# Mutating an antibody Fv against a DUF6148 family protein

The starting design is an antibody Fv bound to a DUF6148 family protein from Arcobacteraceae. The VH loops and CDR-L3 gather around the target's N-terminal end and first helix. CDR-H2 also reaches a neighboring turn and the C-terminal tail, while CDR-L1 touches a later helix.

Target: MAAWTLAEAKDFLKIWLDCEKSIAQNQAYEINGKSFTKANAAHIRKQVDFWKTEVERLEESQRTGKPSRRGPVMKRVRFLND

Starting design: VH: QVQLQQPGTDLVKPGASVKLSCKASGYILNLHFMHWVKQRPGQGLEWIGNIVRLFGYINQNEKFKNKATLTVDKSSSTAYMHLSSLTSEDSAVYYCAIRLHGLLYWGQGTTLTVSS VL: DIVMTQSQKFMSTSVGDRVSVTCKASQNIANDLAWYQQKPGQSPKALIYSASTRASGVPDRFTGSGSGTDFTLTISDVQSEDLTEYFCEQYLSYPYTFGGGTKLEIK

In silico complex, binder last:
Amino acid sequence: MAAWTLAEAKDFLKIWLDCEKSIAQNQAYEINGKSFTKANAAHIRKQVDFWKTEVERLEESQRTGKPSRRGPVMKRVRFLND
Amino acid sequence: QVQLQQPGTDLVKPGASVKLSCKASGYILNLHFMHWVKQRPGQGLEWIGNIVRLFGYINQNEKFKNKATLTVDKSSSTAYMHLSSLTSEDSAVYYCAIRLHGLLYWGQGTTLTVSS
Amino acid sequence: DIVMTQSQKFMSTSVGDRVSVTCKASQNIANDLAWYQQKPGQSPKALIYSASTRASGVPDRFTGSGSGTDFTLTISDVQSEDLTEYFCEQYLSYPYTFGGGTKLEIK
């Protein structure tokens, strides 16, 4: 079962996209005291891909009127340092 | 099974500030959005905003941007809402809630009374 | 802001009846609608999400229907504990908004 609404999944996607944009410009990105840089690019891309898939899944569930079968597994959604 | 603990009542004077707490226990994820909702008799339920602990990321209802400030304690499972410049219109029950599967699961609420 | 309207503030019914509580959104919210029950002095209790999916432990007599702008919570075989207040909520977009509530009363 999904733990997130579409609006919440979009918030997470936006956060990781902003992070990716910052590191592409050689800037560090800080979230709640944790710093992300180009060294974290692969992890950041994995987070973007995960949340993009979640947003698409939730949007599909809304278009079809069918509940989503798959919810996020908490261990698949982590920061590098978590 | 998430349990949300809020103080039952708080009595304050007009013009003061108050910091309401919401402690989550049981099932805690860094990625849960903690929501705050105001309920006044006859005014219904108003969503104030939410905050996600891990990111410190806040979404806030424009009606409350100059009234409420949402924070979380990084070292505990406690969220806070600071209300400033209190008036009688701020007298209400304030709930915290966590959204799971499209549903809000609510704390017991804190009844705030603002009177002289 | 998306306005959620529950046009009936009070509805009279009897134990054993079938009653329908309506909720109308000011714009299309797809299926991002939840229903809550609130008894006096208590916090709201989760009933229905995604317009029609019952939360765990909610009796089968509660059913949700509708999509887009017009939504209905139907309670079949009303029980005495069901004679309380019901709210809808849209959670498609911020700010999340609630209907004004519908209180079911004994006829």

All structures and binding effects here are computational predictions, with no experimental measurements behind them. Numbering is sequential along each chain. Binder residues are marked VH or VL, and the rest belong to the target. Each mutant is made from, and compared with, the best design so far, called the template.

## VH F33W

VH F33, in CDR-H1, lies against E8, D11 and F12 on the first helix. Tryptophan here is predicted to make the interaction much stronger, and this mutant becomes the template.

VH W33 keeps the same partners, while VH N50 and VL Y96 gain hydrogen bonds to E8. The larger ring probably fills the space better and settles its neighbors around that glutamate.

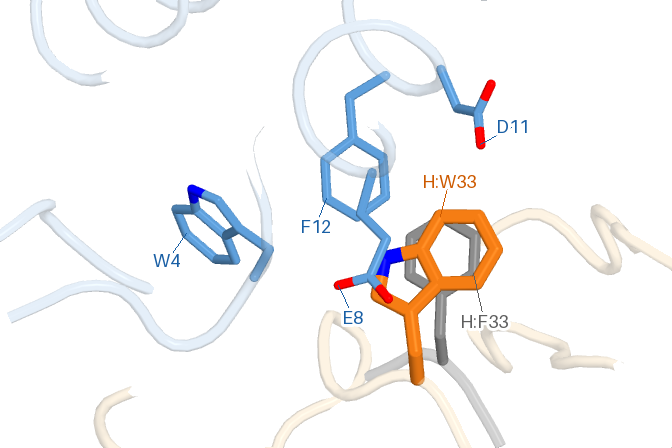
VH F33W near target W4, E8, D11 and F12, with the old side chain gray, the new one orange and target residues blue. In every panel, a dashed line is a polar contact in that particular model; a bond that most other predictions lack is treated as absent in the text.

## VL Y49E and Y91D

VL Y49, in the framework, touches M1, and VL Y91, in CDR-L3, rests on T5. Making both acidic yields a binder expected to grip less firmly than the template.

The pose shifts, leaving VL E49 without a steady partner, while VL D91 forms a salt bridge and a backbone hydrogen bond with K14. These apparently do not repay the lost aromatic packing.

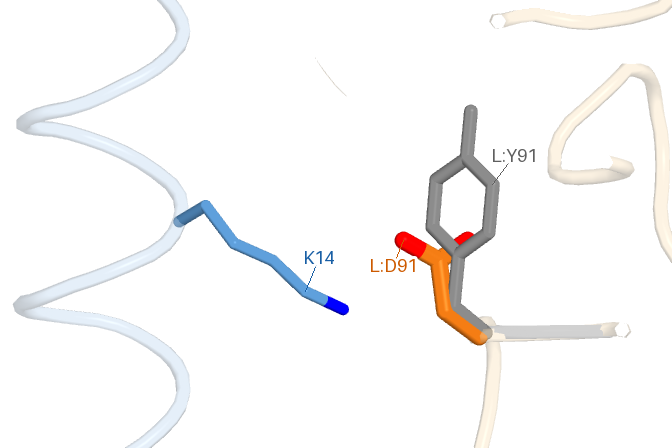
VL Y91D and target K14, with the old binder overlaid on the new pose.

## VH L54P, Y57R and R99Y

In CDR-H2, VH L54 touches F79 and hydrogen-bonds through its backbone to N32, while VH Y57 covers D11 and I15. VH R99, in CDR-H3, meets T5. The prediction for this mutant is much weaker binding.

VH P54 keeps the backbone bond but moves to L80, VH R57 adds a salt bridge to D11, and VH Y99 stays on T5. VH W33 trades D11 for W4, VH N50 loses E8 and VH F55 loses W16. A disturbed fit along the helix may be responsible, though no single mutation can be blamed.

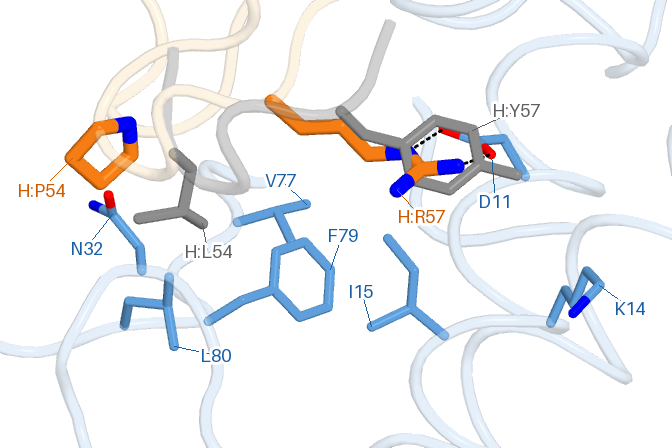
VH Y57R and L54P near target D11, I15, N32, F79 and L80.

## VH Y57R

This time the ring covering D11 and I15 is the only thing replaced. The mutation is predicted to destabilize the complex.

VH R57 forms a salt bridge with D11 and still touches I15. A flat ring likely suits this surface better than a flexible, charged side chain that is costly to strip of water.

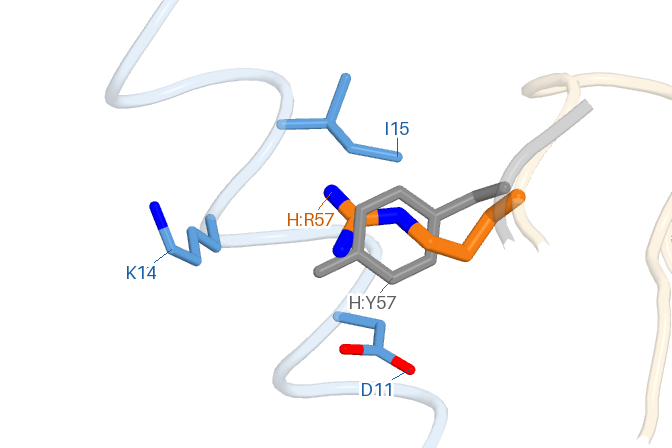
VH Y57R near target D11, K14 and I15.

## VH G102P

VH G102, in CDR-H3, only grazes A2. With proline here, binding is expected to stay about level, so the template is kept.

VH P102 is just as loosely engaged, suggesting that the loop tolerates stiffening but gains nothing from it.

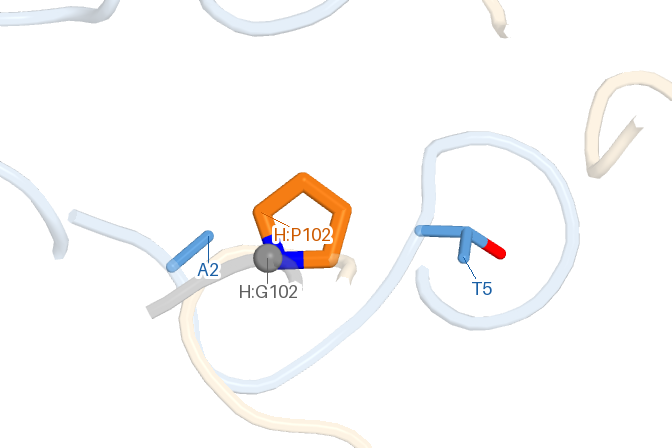
VH G102P near target A2 and T5.

## VH L31T

VH L31, in CDR-H1, nestles among W4, F12, W51 and V77. Relative to the template, threonine makes the predicted interaction weaker.

VH T31 retains only V77. It is probably too short and polar for the aromatic cluster.

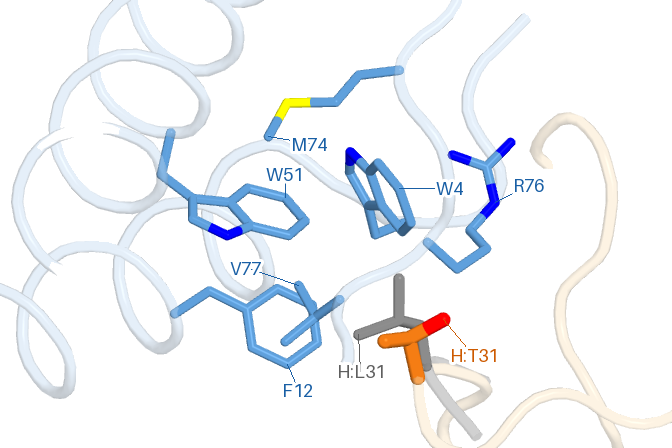
VH L31T near target W4, F12, W51 and V77.

## VH L54Y and H101N

VH L54 contacts N32 and F79, while VH H101, in CDR-H3, brushes M1 and A2. This pair yields a binder predicted to grip more firmly, and it becomes the template.

VH N101 sits against M1, and VH Y54 only skims I31, N32 and F36. VH K74 gains contact with N32, but VH L31 loses W4 and VL D32 loses packing on Q62. These mixed changes do not clearly explain the gain or show which mutation supplies it.

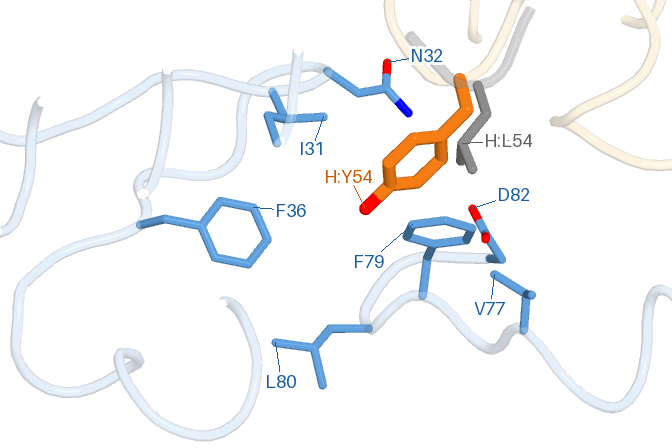
VH L54Y near target I31, N32, F36 and F79.

## VH W33K and G102K

VH W33 lies on E8, D11 and F12, and VH G102 grazes A2. With lysine at both, computed binding is greatly weakened.

No reliable pose emerges, so contacts cannot be read. Losing the tryptophan is a plausible cause, but the second lysine may contribute.

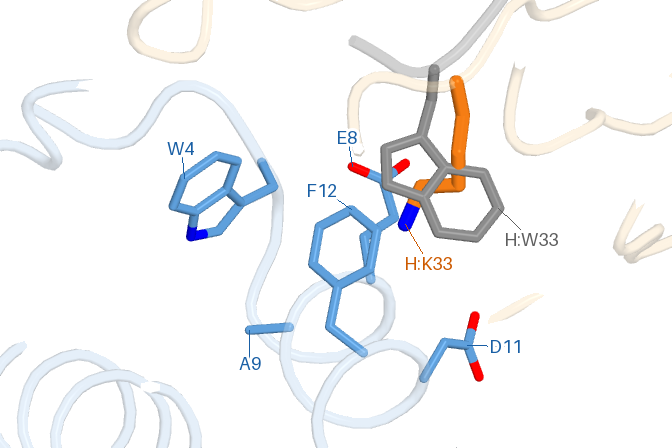
VH W33K overlaid on the earlier design's pose, near target E8, D11 and F12.

## VH Y54Q, F55M and R99Y

VH Y54 skims I31, N32 and F36, VH F55 nestles against F12, I15, W16 and I31, and VH R99 meets T5. Together, these mutations are predicted to destabilize the complex.

VH Q54 makes a backbone hydrogen bond to N32 and touches F79. VH M55 keeps the ring's partners and adds F79, VH Y99 moves to M1, and VH L31 loses W51. With so much retained, the contacts offer no clear explanation.

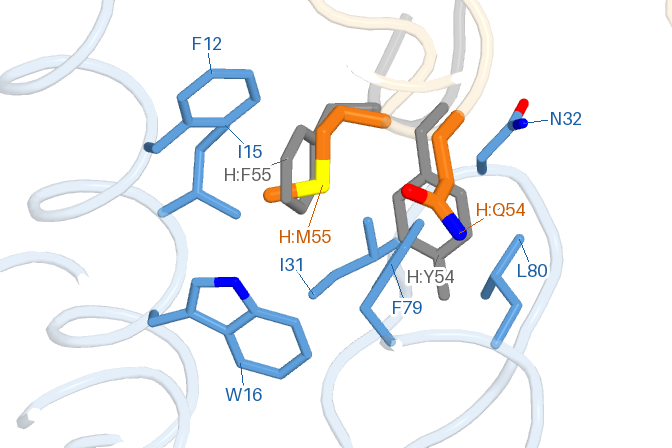
VH F55M and Y54Q near target F12, I15, W16, I31, N32 and F79.

## VH I28T, VL N31H and VL D32Q

VH I28 has no steady partner. In CDR-L1, VL N31 hydrogen-bonds to the G65 backbone and VL D32 to Q62. Binding is expected to increase with these mutations, and the mutant becomes the template.

VH T28 stays out of contact. VL H31 bonds to the backbones of both Q62 and G65, VL Q32 leans on Q62, and VL S50 gains a bond to the G65 backbone. A better hold on this helix end may explain the gain, though the mutations are not tested separately.

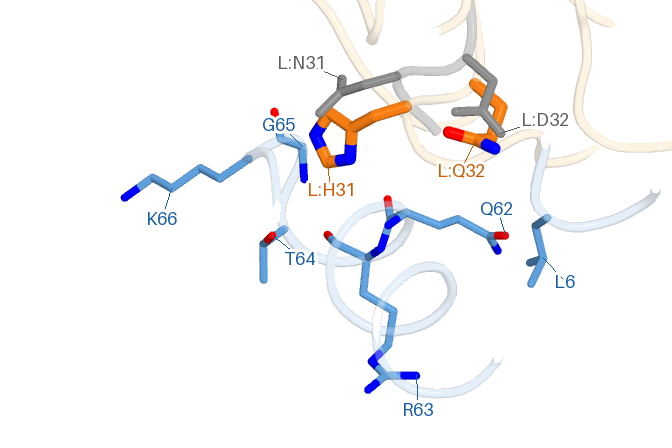
VL N31H and D32Q near target Q62, R63, T64 and G65.

## VL Q32N

VL Q32 leans on Q62. Shortening it to asparagine makes the predicted interaction neither stronger nor weaker, and the template stands.

VL N32 hardly reaches Q62, and the bonds from VL H31 to Q62 and VL S50 to G65 disappear. Those particular bonds therefore seem dispensable, which tempers the previous explanation.

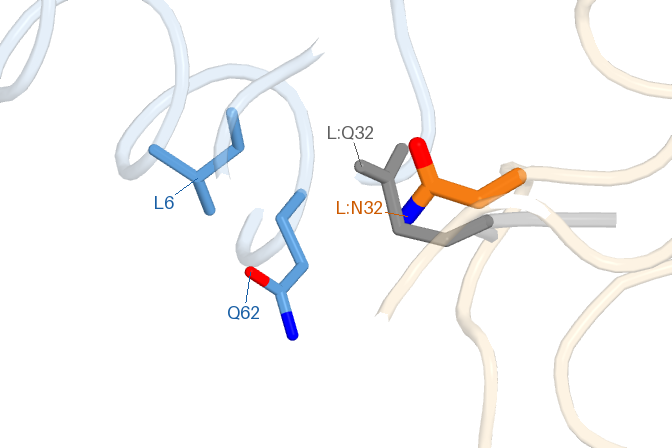
VL Q32N near target L6 and Q62.

## VH F55I

VH F55 spans F12, I15, W16 and I31. Isoleucine yields a binder expected to grip less firmly.

VH I55 keeps F12 and I31 but loses I15 and W16, and new contacts elsewhere, including VH K74 with N32, do not compensate. The patch appears to need reach as well as hydrophobicity.

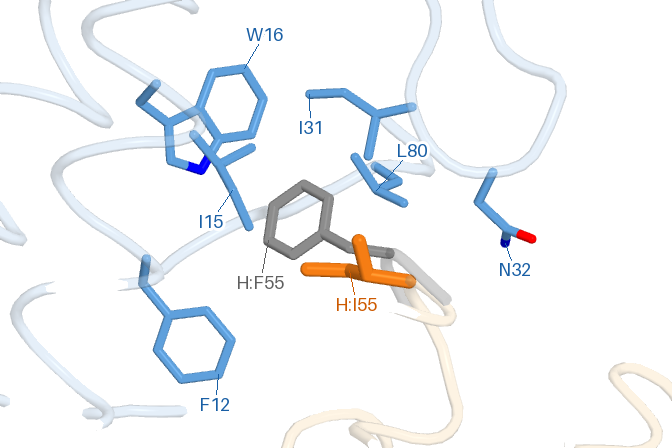
VH F55I near target F12, I15, W16 and I31.

## VH L100F and VL Y91N

VH L100, in CDR-H3, touches M1 and A3, and VL Y91 rests on T5. Predicted binding is essentially unchanged by this pair, which is not carried forward.

VH F100 only brushes A2, while VL N91 maintains contact with T5. That contact apparently does not require a ring.

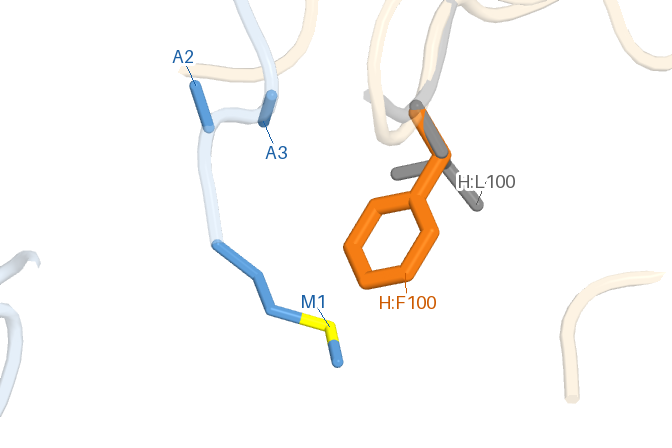
VH L100F near target M1, A2 and A3.

## VH W33H

VH W33 covers E8, D11 and F12. Histidine here is predicted to destabilize the complex severely.

VH H33 keeps those partners and adds a hydrogen bond to D11, but the pose shifts and VH L31 loses W4, F12 and W51. The small, polar ring probably cannot seat CDR-H1 as tryptophan does.

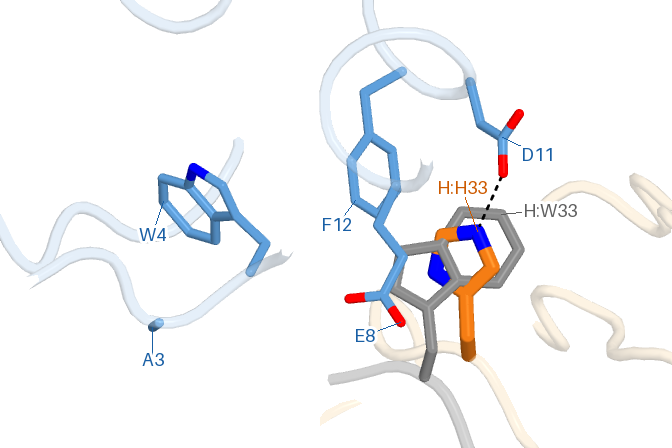
VH W33H near target W4, E8, D11 and F12.

## VH Y57F and VL Y91Q

VH Y57 lies over D11 and I15, and VL Y91 over T5. With both mutated, binding is expected to fall sharply.

The Fv shifts, placing VH F57 against C19, S22, A28, F36 and I44, while VL Q91 makes a backbone hydrogen bond to K21. VH N101 loses its backbone bond with A2, and VL H31 and VL Q32 release Q62. The original fit seems lost, but either mutation could be responsible.

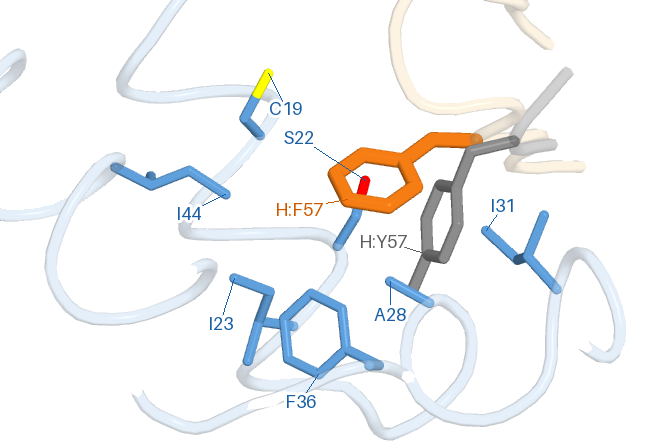
VH Y57F near target C19, S22, A28, F36 and I44, with the old binder overlaid on the new pose.

## VH L31I, H35K and F55V

VH L31 touches W4, F12, W51 and F79, VH H35 grazes E8, and VH F55 spans F12, I15, W16 and I31. These mutations make the predicted interaction much weaker.

VH K35 gains a salt bridge to E8, but VH I31 touches only V77 and F79, and VH V55 loses I15 and W16. The lost packing echoes VH L31T and F55I and likely outweighs the charge pair.

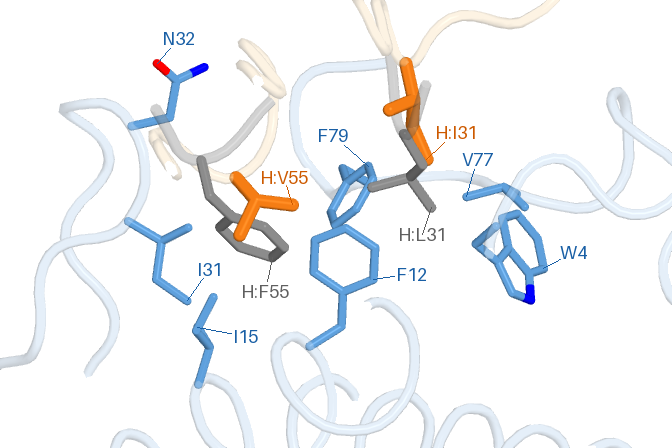
VH F55V and L31I near target W4, F12, I15, I31, V77 and F79.

## The final design and what the target wants

The best design carries VH I28T, F33W, L54Y and H101N with VL N31H and D32Q. Its modelled interface is confident, and it is predicted to bind far better than the start.

Final design: VH: QVQLQQPGTDLVKPGASVKLSCKASGYTLNLHWMHWVKQRPGQGLEWIGNIVRYFGYINQNEKFKNKATLTVDKSSSTAYMHLSSLTSEDSAVYYCAIRLNGLLYWGQGTTLTVSS VL: DIVMTQSQKFMSTSVGDRVSVTCKASQNIAHQLAWYQQKPGQSPKALIYSASTRASGVPDRFTGSGSGTDFTLTISDVQSEDLTEYFCEQYLSYPYTFGGGTKLEIK

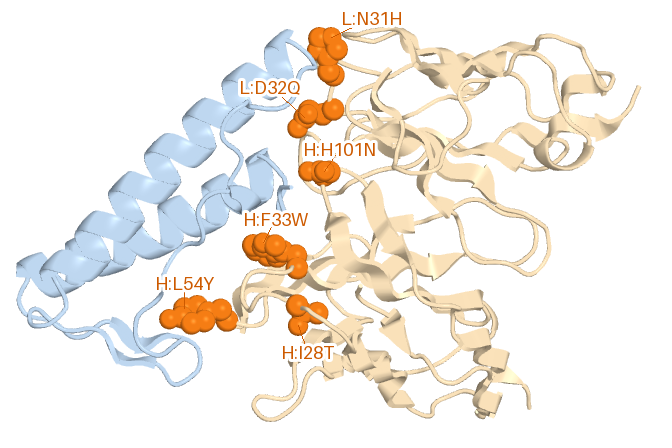
The final complex, with the target pale blue, the binder pale orange and side chains that differ from the start as orange spheres.

The predictions favor broad packing on and around the first helix: tryptophan at VH 33 over E8, D11 and F12, leucine at VH 31 among W4, F12 and W51, phenylalanine at VH 55 reaching I15 and W16, and tyrosine at VH 57. Neutral hydrogen-bond partners serve the helix's acids, with VH N50 and VL Y96 on E8, and VH N59 and VL Y94 on D11.

At the edges, VH Y54 meets N32, K34 and the tail, VH N101 holds the A2 backbone, and VL H31 and VL Q32 sit by Q62, though all are favored only in combinations. VL 32 accepts either amide, and VH 102 tolerates proline.

The predictions argue against shorter or more polar side chains at VH 31, 33 and 55, and against trading packing for charge pairs. Every mutant that introduces a salt bridge is predicted to bind less well than its template.